# An antibody Fv against the helical face of a DUF2635 protein

The binder covers a short, arginine-rich helix and the strands and loops beside it, a surface that mixes charges with exposed hydrophobic side chains. The target is a DUF2635 domain-containing protein from Alphaproteobacteria, possibly a single domain of it. All structures and binding changes here are computed, and none is confirmed by measurement.

Target sequence: MTNFFLKPALGADGAPVLVRDPETHVPLSALGEWKQAVPYWMRRLRDGDVIDATPVADAVDRPRKRRPEPTAD

Starting Fv: VH: EVQLLESGGGLVQPGGSLRLSCAASGFTFSSYDMNWVRQAPGKGLEWVSSISSNGSRIYYADSVKGRFTISRDNSKNTLYLQMNSLRAEDTAVYYCAGEDYFMGMDVWGQGTTVTVSS VL: DIQMTQSPSSLSASVGDRVTITCRSSQRIIISLNWYQQKPGKAPKLLIFVADNLQSGVPSRFRGSGSETDFTLTISGLQPEDSATYYCQQAISQTITFGGGTKVEIK

In silico complex, binder last:
């Protein structure tokens, strides 16, 4: 099962957008949570209600690129 | 029967305007996100514009932004595309396509042909 | 915009063959990738949604796989009616993009 780490996007006032889990009805934590990549969460990502903060592991043979934000909270 | 039927295509000169319509039947139109996708002769598929099921989110390809306007009327089960300032490169078959939530465009019309030529 | 690169652009294969078509995105799209089939003169038809989910009514010889940036459509046991052009499409961005297409011909 593919998972990704999601945080709520920030609203115009700088506060986290309220996004509830459709099964638990609990608001998505501002610190982020692991979610399954199901249509609901993928759509929230496209619509800009959440951001993808999944950590990325470096590989030994990868091209040398500088990553802009290596940390996830 | 699930159906989308496009209309309003035709021959138009550069700089002209056309309005495409897409009539839906056989499914709950108001629950579908709607898209316009075009295909130039002998070419691949190119997404043009999207509008969410309630109309609150609208997106355009850069190639049409400022010239095309997508809209929908859920009471009439109809999707629209107003095309202004048409260019030769807008020549294509225009499909309307519906997506049930985030599960791909699963309903397509037969397309309507737009030809922009002097 | 997210560029979607399909490979190959065309192929020719025999009935019964296993055919593999790849799609690579210029950015991470997780699993937000759909596959479509289009026959000449017809509208596209959805085959696979969200990387690996088979659309209702699509034969089980079609299989989607992949994640992140590299995706594959596999046809196991190619049939004459599978002669068509296949497109991948990302849906993670607000600006949707299709791959360039892969034309599959039967020898």

Numbering runs sequentially along each chain, not by an antibody scheme. Each round is compared with the parent sequence, the best design up to that point.

## The charged edge of the helix

Round 1 combines heavy-chain R57Q with light-chain S32N. Arg57 lies against target Asp47 and forms salt bridges with it and Asp49, while Ser32 only grazes target Met42. In the prediction, this mutant looks like a step backward. It cannot be placed reliably on the target. Losing a positive charge beside the aspartates may contribute, though the larger Asn32 could too.

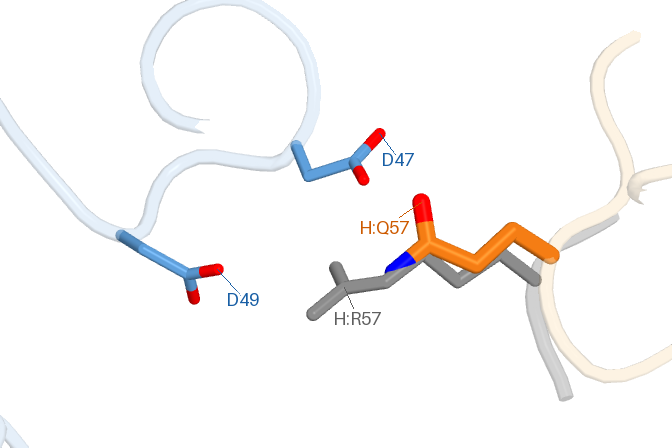
Heavy-chain R57Q near target Asp47 and Asp49, with the old side chain gray, the new one orange and target residues blue. Here and below, any dashes link polar atoms that lie close in one sampled model; the text goes by what most predictions agree on, which may be fewer bonds.

Round 2 pairs heavy-chain R57H, at the same aspartates, with light-chain R28G, where the arginine pairs with target Asp52. If these replacements are made, the binder is expected to bind worse. Its position is again uncertain. Histidine is shorter and mostly neutral, and glycine has no side chain, so charge pairing plausibly suffers at both sites.

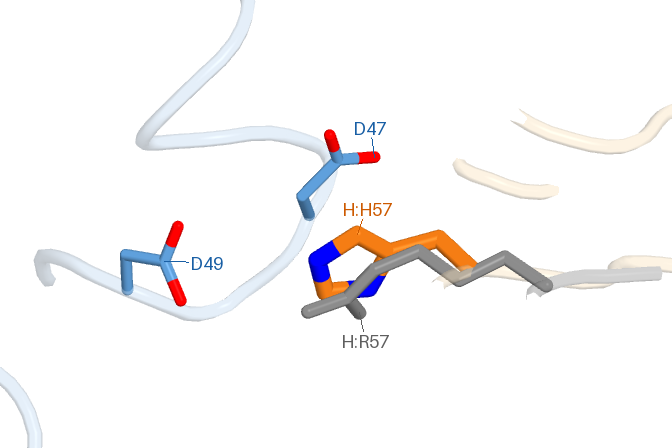
Heavy-chain R57H near target Asp47 and Asp49.

Round 3 makes heavy-chain D33E and light-chain S93L. Asp33 forms salt bridges with target Arg43 and Arg46, and Ser93 brushes Arg46. The pair seems unfavorable to predicted binding, and no dependable complex emerges. Glutamate keeps the charge but extends it, while leucine adds bulk, so either could crowd Arg46.

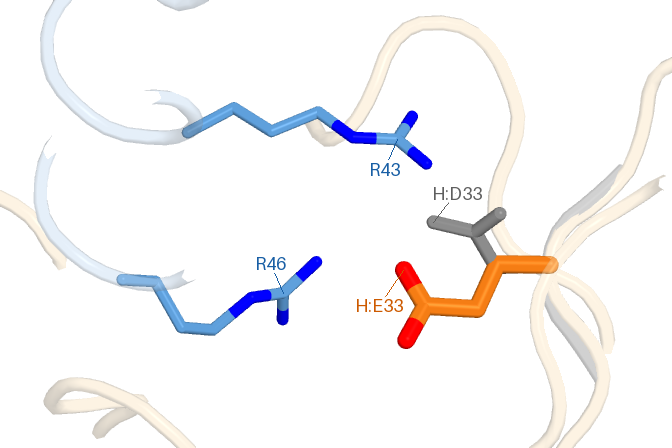
Heavy-chain D33E laid onto the earlier pose, with target Arg43 and Arg46.

## The helix face and the neighboring strands

The starting design is still the parent when round 4 introduces heavy-chain F102Y and light-chain Q94G. Phe102 rests on target Pro39, Met42, Arg43 and Arg46. Gln94 lies against Arg46 and hydrogen-bonds to its backbone. The modeled pair appears to enhance binding and becomes the parent sequence. Neither new residue holds a steady target contact, although light-chain Arg28 now reaches target Thr54. The contacts do not explain the gain.

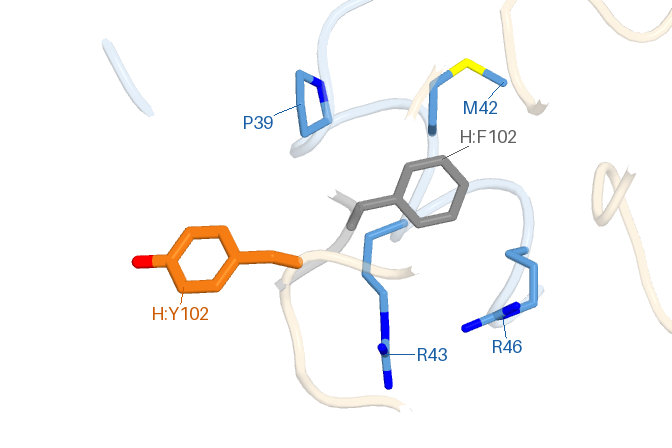
Heavy-chain F102Y with target Pro39, Met42, Arg43 and Arg46.

Round 5 tries heavy-chain D33E with light-chain R28Q. In this parent, Asp33 pairs with target Arg43, and Arg28 pairs with target Asp52 while touching Thr54. The mutant looks like a large step backward in predicted binding and has no well-defined position. Glutamine cannot keep Arg28's salt bridge, but Glu33 also featured in an earlier loss, so either may be responsible.

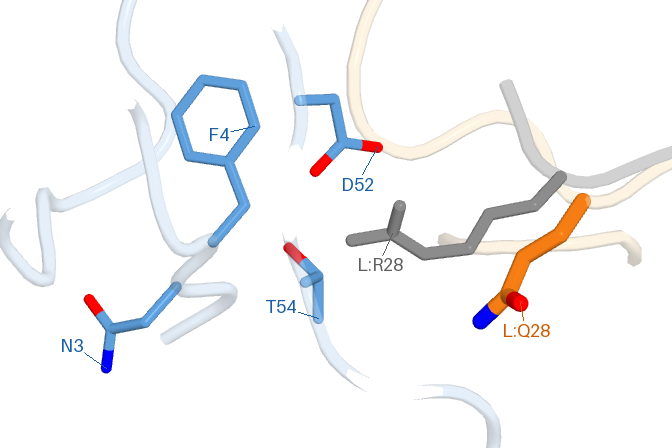
Light-chain R28Q laid onto the earlier pose, with target Asn3, Phe4, Asp52 and Thr54.

Round 6 places aromatics at two sites, through heavy-chain M103Y and light-chain I30F. Met103 has no lasting target contact, whereas Ile30 sits against target Phe4 and Met42. With these replacements, the binder is expected to bind about equally well, and the parent stays. Tyr103 meets Pro39, and Phe30 adds target Thr2 and Asp52 to the existing contacts. Light-chain Ile31 loses its contact with Met42, which may offset the added surface.

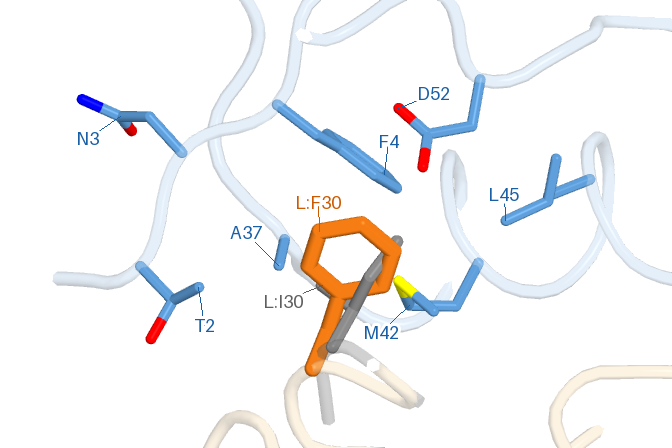
Light-chain I30F with target Thr2, Phe4, Met42, Asp52 and their neighbors.

Round 7 makes light-chain R28G and I92W. Arg28 engages target Asp52 and Thr54, and Ile92 leans on target Leu45. The combination seems strongly unfavorable to computed binding, and the model cannot settle on a complex. Tryptophan may be too large beside Leu45. This is also another loss involving the removal of Arg28, which suggests that its charge matters.

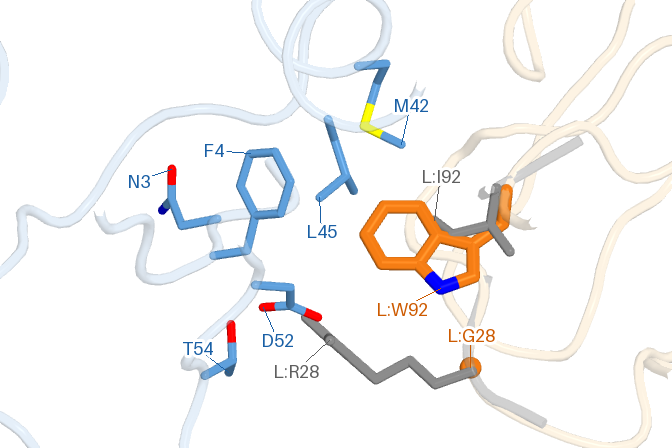
Light-chain I92W and R28G laid onto the earlier pose, with target Phe4, Met42, Leu45, Asp52 and Thr54.

Round 8 joins heavy-chain Y101W to light-chain S93L. Tyr101 lies along target Arg43 and hydrogen-bonds to it through the backbone, while Ser93 skims Arg46. As modeled, the pair impairs binding severely and leaves no trustworthy pose. The larger ring may fit poorly against the helix, but Leu93 was present in round 3 as well and is equally suspect.

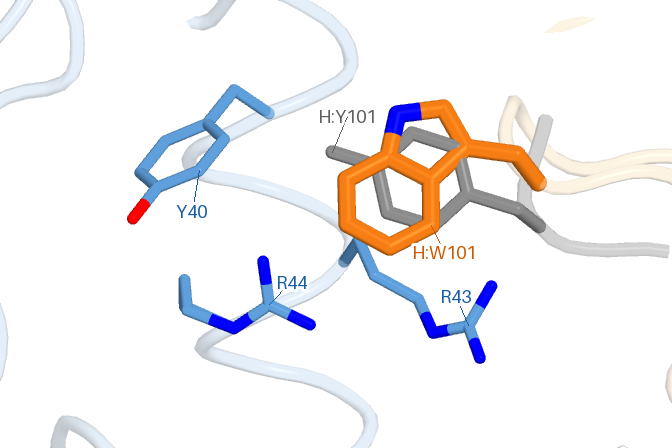
Heavy-chain Y101W with target Tyr40, Arg43 and Arg44.

Round 9 combines heavy-chain M103E with light-chain I30F. Met103 still lacks a steady partner, and Ile30 touches target Phe4 and Met42. In the prediction this mutant is a major setback, with its placement unresolved. The same parent tolerated Phe30 alongside Tyr103, which points toward the glutamate. A charge there may be costly to bury, or may disturb the heavy-chain CDR3 loop.

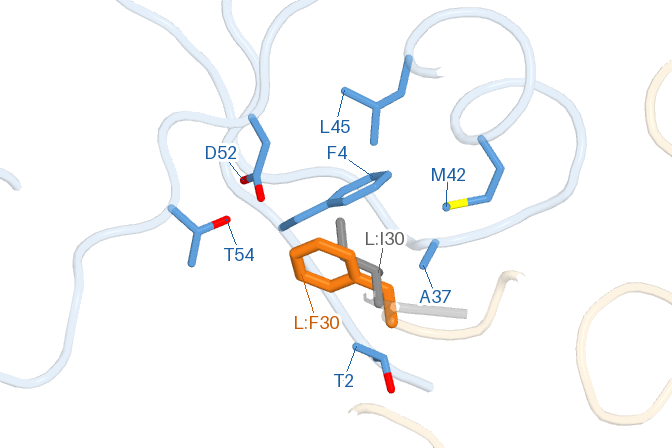
Light-chain I30F with target Phe4, Met42 and surrounding residues.

## Around target Arg46 and Ala37

Round 10 makes light-chain G94Q, restoring the starting residue, together with light-chain I96Q. Neither Gly94 nor Ile96 touches the target consistently. With both glutamines, the binder is predicted to bind better, and this becomes the parent sequence.

Gln94 recovers its hydrogen bond to the backbone of target Arg46, and Gln96 just reaches that residue. Heavy-chain Glu99 gains a salt bridge with Arg43, and light-chain Ile92 meets Met42. Meanwhile heavy-chain Tyr101 stops resting on Arg43, and light-chain Ile31 leaves Met42. Polar side chains plausibly suit the surroundings of Arg46, though the two contributions cannot be separated.

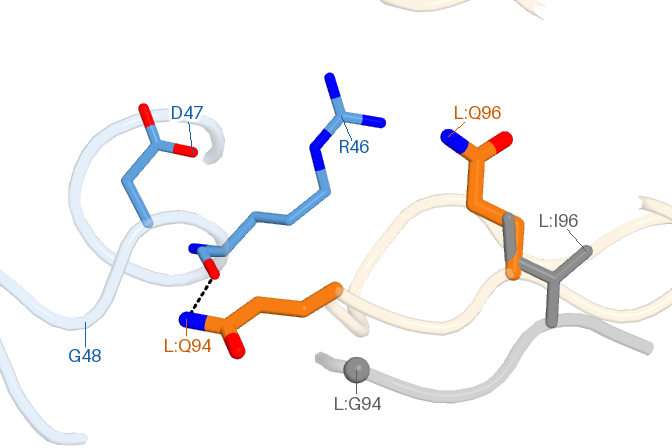
Light-chain G94Q and I96Q with target Arg46, Asp47 and Gly48.

Round 11 tests heavy-chain Y101F and light-chain I31H. Tyr101 now touches target Pro39 and keeps its backbone hydrogen bond with Arg43. Ile31 lies against target Thr2 and Ala37. These replacements seem favorable to predicted binding, and both are carried forward.

Phe101 keeps the hydrogen bond and settles against Tyr40 and Arg43. His31 retains the old contacts, adds Met42 and hydrogen-bonds to the backbone of Ala37. Light-chain Phe49 and Val50 close onto Pro39, with Val50 also reaching Met42. The Glu99–Arg43, Arg28–Thr54 and Ile92–Met42 contacts disappear. The likely benefit is a closer fit around the start of the helix, where histidine offers a hydrogen bond that the isoleucine side chain cannot.

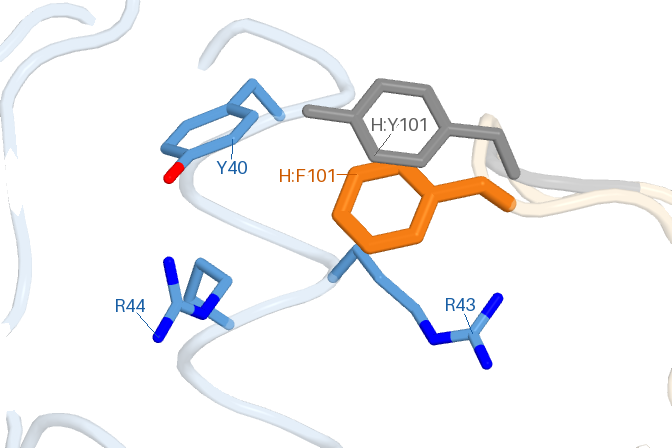
Heavy-chain Y101F, with the old binder laid onto the new pose, beside target Tyr40, Arg43 and Arg44.

Round 12 enlarges adjacent light-chain residues with A91I and I92Y. Ala91 makes glancing contact with target Arg46, and Ile92 touches Leu45. The modeled pair appears to leave binding essentially unaffected and is not adopted. Both new residues keep the same partners, so the extra bulk seems to find little new surface. Light-chain His31 gains a hydrogen bond to target Thr2, while heavy-chain Asp100 loses its backbone hydrogen bond with Arg43.

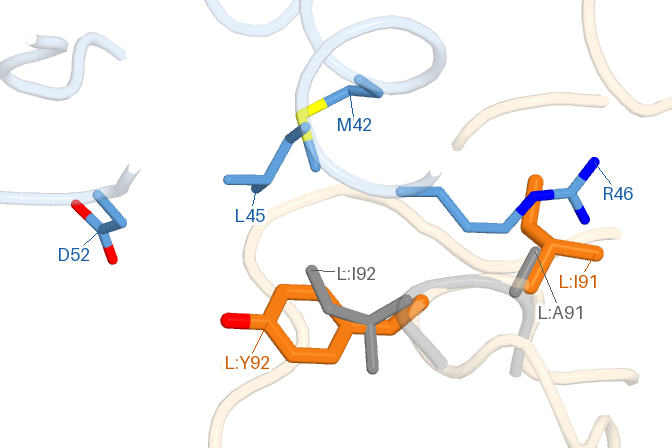
Light-chain I92Y and A91I with target Met42, Leu45, Arg46 and Asp52.

## Around target Pro39, Arg43 and Phe4

Round 13 makes heavy-chain F101L and light-chain S32N. Phe101 lies against target Tyr40 and Arg43, with a backbone hydrogen bond to the latter, and Ser32 grazes Met42. In the model, this mutant looks like a large step backward. Leu101 scarcely reaches Arg43. Asn32 contacts Met42 and hydrogen-bonds to its backbone, but light-chain His31 loses its bond to Ala37. Leucine probably cannot replace the flat ring, and Asn32 may unsettle its neighbor.

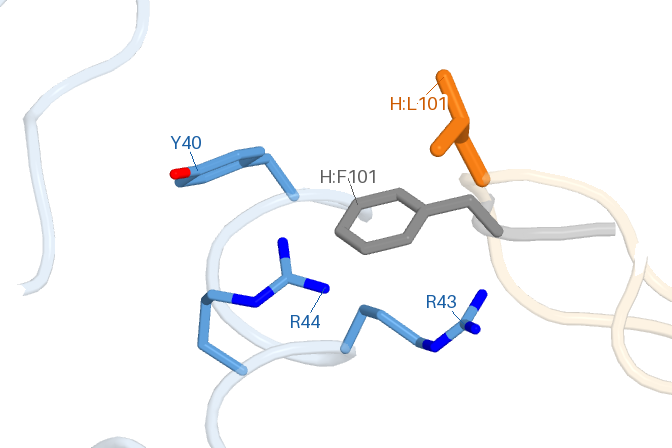
Heavy-chain F101L with target Tyr40, Arg43 and Arg44.

Round 14 combines light-chain I30K and D52L. Ile30 touches target Phe4, Met42 and Asp52, while the light chain's own Asp52 brushes target Met1. If these replacements are made, the binder is expected to bind far worse. No credible pose results. Lysine might pair with the target aspartate, but it would bring a charge onto a largely hydrophobic patch. The leucine may also contribute.

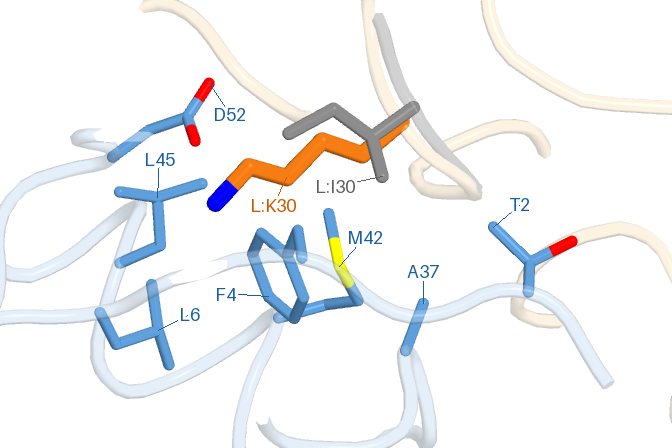
Light-chain I30K laid onto the earlier pose, with target Phe4, Met42, Asp52 and their neighbors.

Round 15 pairs heavy-chain Y102T with light-chain D52L. Tyr102 rests on target Pro39, and light-chain Asp52 is at the fringe of target Met1. The pair seems strongly unfavorable to predicted binding. Thr102 hardly meets Pro39, Leu52 finds no steady partner, and heavy-chain Phe101 loses its hold on Tyr40 and Arg43. New contacts from heavy-chain Glu99 to Arg43, heavy-chain Met103 to Pro39 and light-chain His31 to Thr2 do not compensate. The ring at 102 may support its loop, although Leu52 is shared with the previous loss.

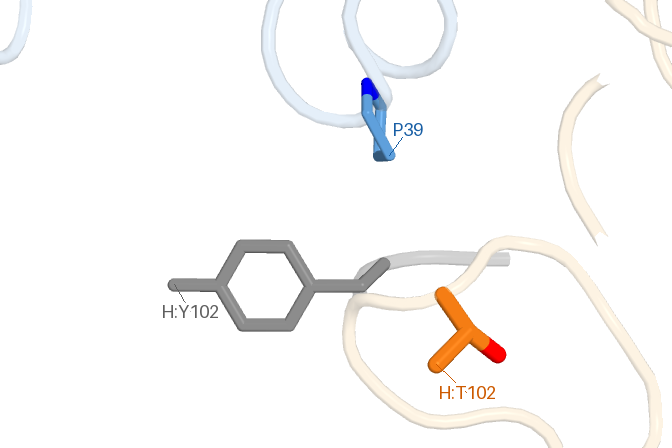
Heavy-chain Y102T with target Pro39.

Round 16 introduces heavy-chain D100L and light-chain I30L. Asp100 has a backbone hydrogen bond with target Arg43, and Ile30 contacts target Phe4, Met42 and Asp52. The modeled combination appears to impair binding greatly, leaving the complex poorly defined. Removing an acid near the arginines is the more drastic chemical change, but leucine's different branching at 30 could matter too.

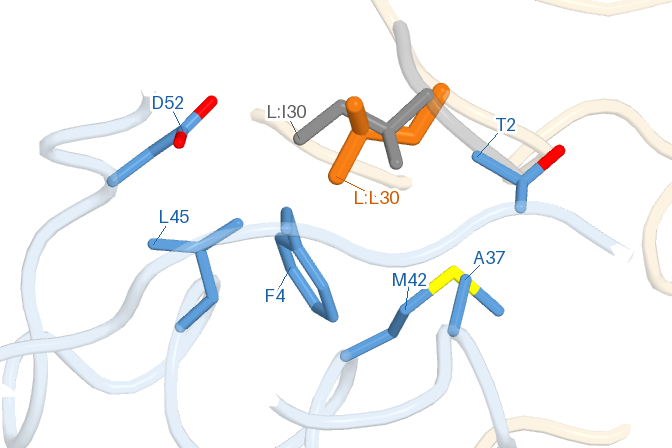
Light-chain I30L with target Phe4, Met42, Asp52 and surrounding residues.

Round 17 makes heavy-chain F101N and light-chain V50D. Phe101 engages target Tyr40 and Arg43, and Val50 covers target Pro39 and Met42. This mutant looks much worse in the prediction and cannot be positioned with confidence. Both replacements put polar groups where nonpolar ones met the helix, so lost packing and the cost of burying them are plausible causes.

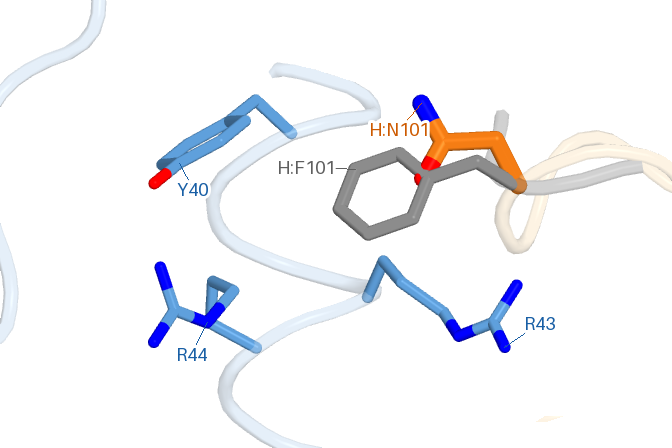
Heavy-chain F101N laid onto the earlier pose, with target Tyr40, Arg43 and Arg44.

Round 18 repeats heavy-chain M103Y and light-chain I30F in the current parent. Met103 now lies against target Met42, Arg43 and Arg46, and Ile30 against target Phe4, Met42 and Asp52. With these replacements, the binder is expected to bind worse.

Tyr103 touches only Pro39, and Phe30 shifts to Phe4, Ala37 and Leu45. Heavy-chain Phe101 gains contact with Pro39 and a backbone hydrogen bond with Arg46, and heavy-chain Tyr102 reaches Met42. However, the heavy-chain Asp100 bond with Arg43 is lost, as are the light-chain Phe49–Pro39 and Val50–Met42 contacts. A pair that was neutral in round 6 probably costs more here because Met103 now has contacts to lose.

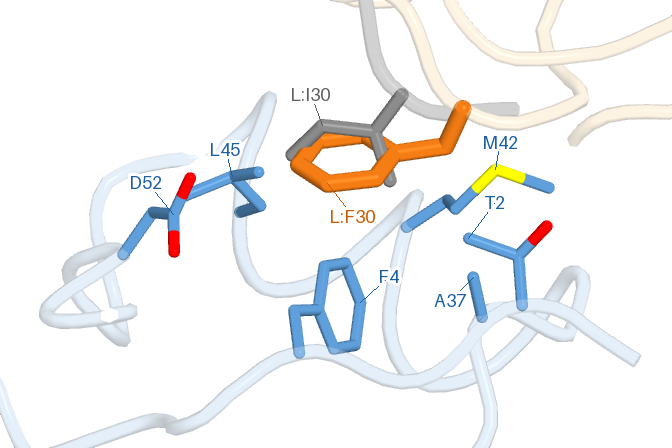
Light-chain I30F with target Phe4, Ala37, Met42, Leu45 and Asp52.

## The whole interface

The best design is the parent from round 11, carrying heavy-chain Y101F and F102Y with light-chain I31H and I96Q. Its predicted binding is far better than that of the starting design, and its modeled interface is moderately confident.

Final Fv: VH: EVQLLESGGGLVQPGGSLRLSCAASGFTFSSYDMNWVRQAPGKGLEWVSSISSNGSRIYYADSVKGRFTISRDNSKNTLYLQMNSLRAEDTAVYYCAGEDFYMGMDVWGQGTTVTVSS VL: DIQMTQSPSSLSASVGDRVTITCRSSQRIIHSLNWYQQKPGKAPKLLIFVADNLQSGVPSRFRGSGSETDFTLTISGLQPEDSATYYCQQAISQTQTFGGGTKVEIK

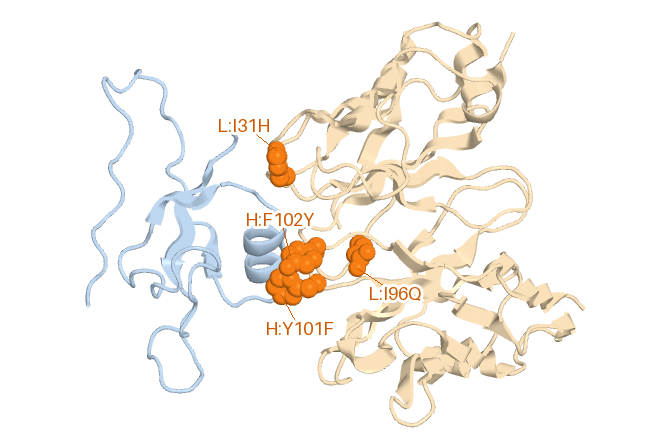
The final complex, with the target pale blue, the binder pale orange and side chains that differ from the start as orange spheres.

The predictions favor a binder with acids facing the helix arginines and nonpolar cover over the residues beside them. Because replacements came in pairs, the preferences at individual positions remain inferences.

On the heavy chain, Asp33 pairs with target Arg43 and Arg46, Glu99 pairs with Arg46, and Asp100 has a backbone hydrogen bond with Arg43. Arg57 contacts target Asp47, finally through a hydrogen bond to its backbone rather than a salt bridge. The favored CDR3 has phenylalanine at 101 against Tyr40 and Arg43, tyrosine at 102 on Pro39, and flexible methionine at 103 across Met42, Arg43 and Arg46.

On the light chain, the predictions favor arginine at 28 for target Asp52, isoleucine at 30 for Phe4 and Met42, and histidine at 31 for the Ala37 backbone. Phe49 and Val50 cover Pro39, isoleucine or tyrosine at 92 meets Leu45, and glutamines at 94 and 96 suit the surroundings of Arg46.

The predictions argue against removing light-chain Arg28 or heavy-chain Arg57, lengthening heavy-chain Asp33, or giving up the rings at heavy-chain 101 and 102. They also disfavor designs with charges at light-chain 30 or 50 or heavy-chain 103, tryptophan at heavy-chain 101 or light-chain 92, or larger residues at light-chain 32 and 93.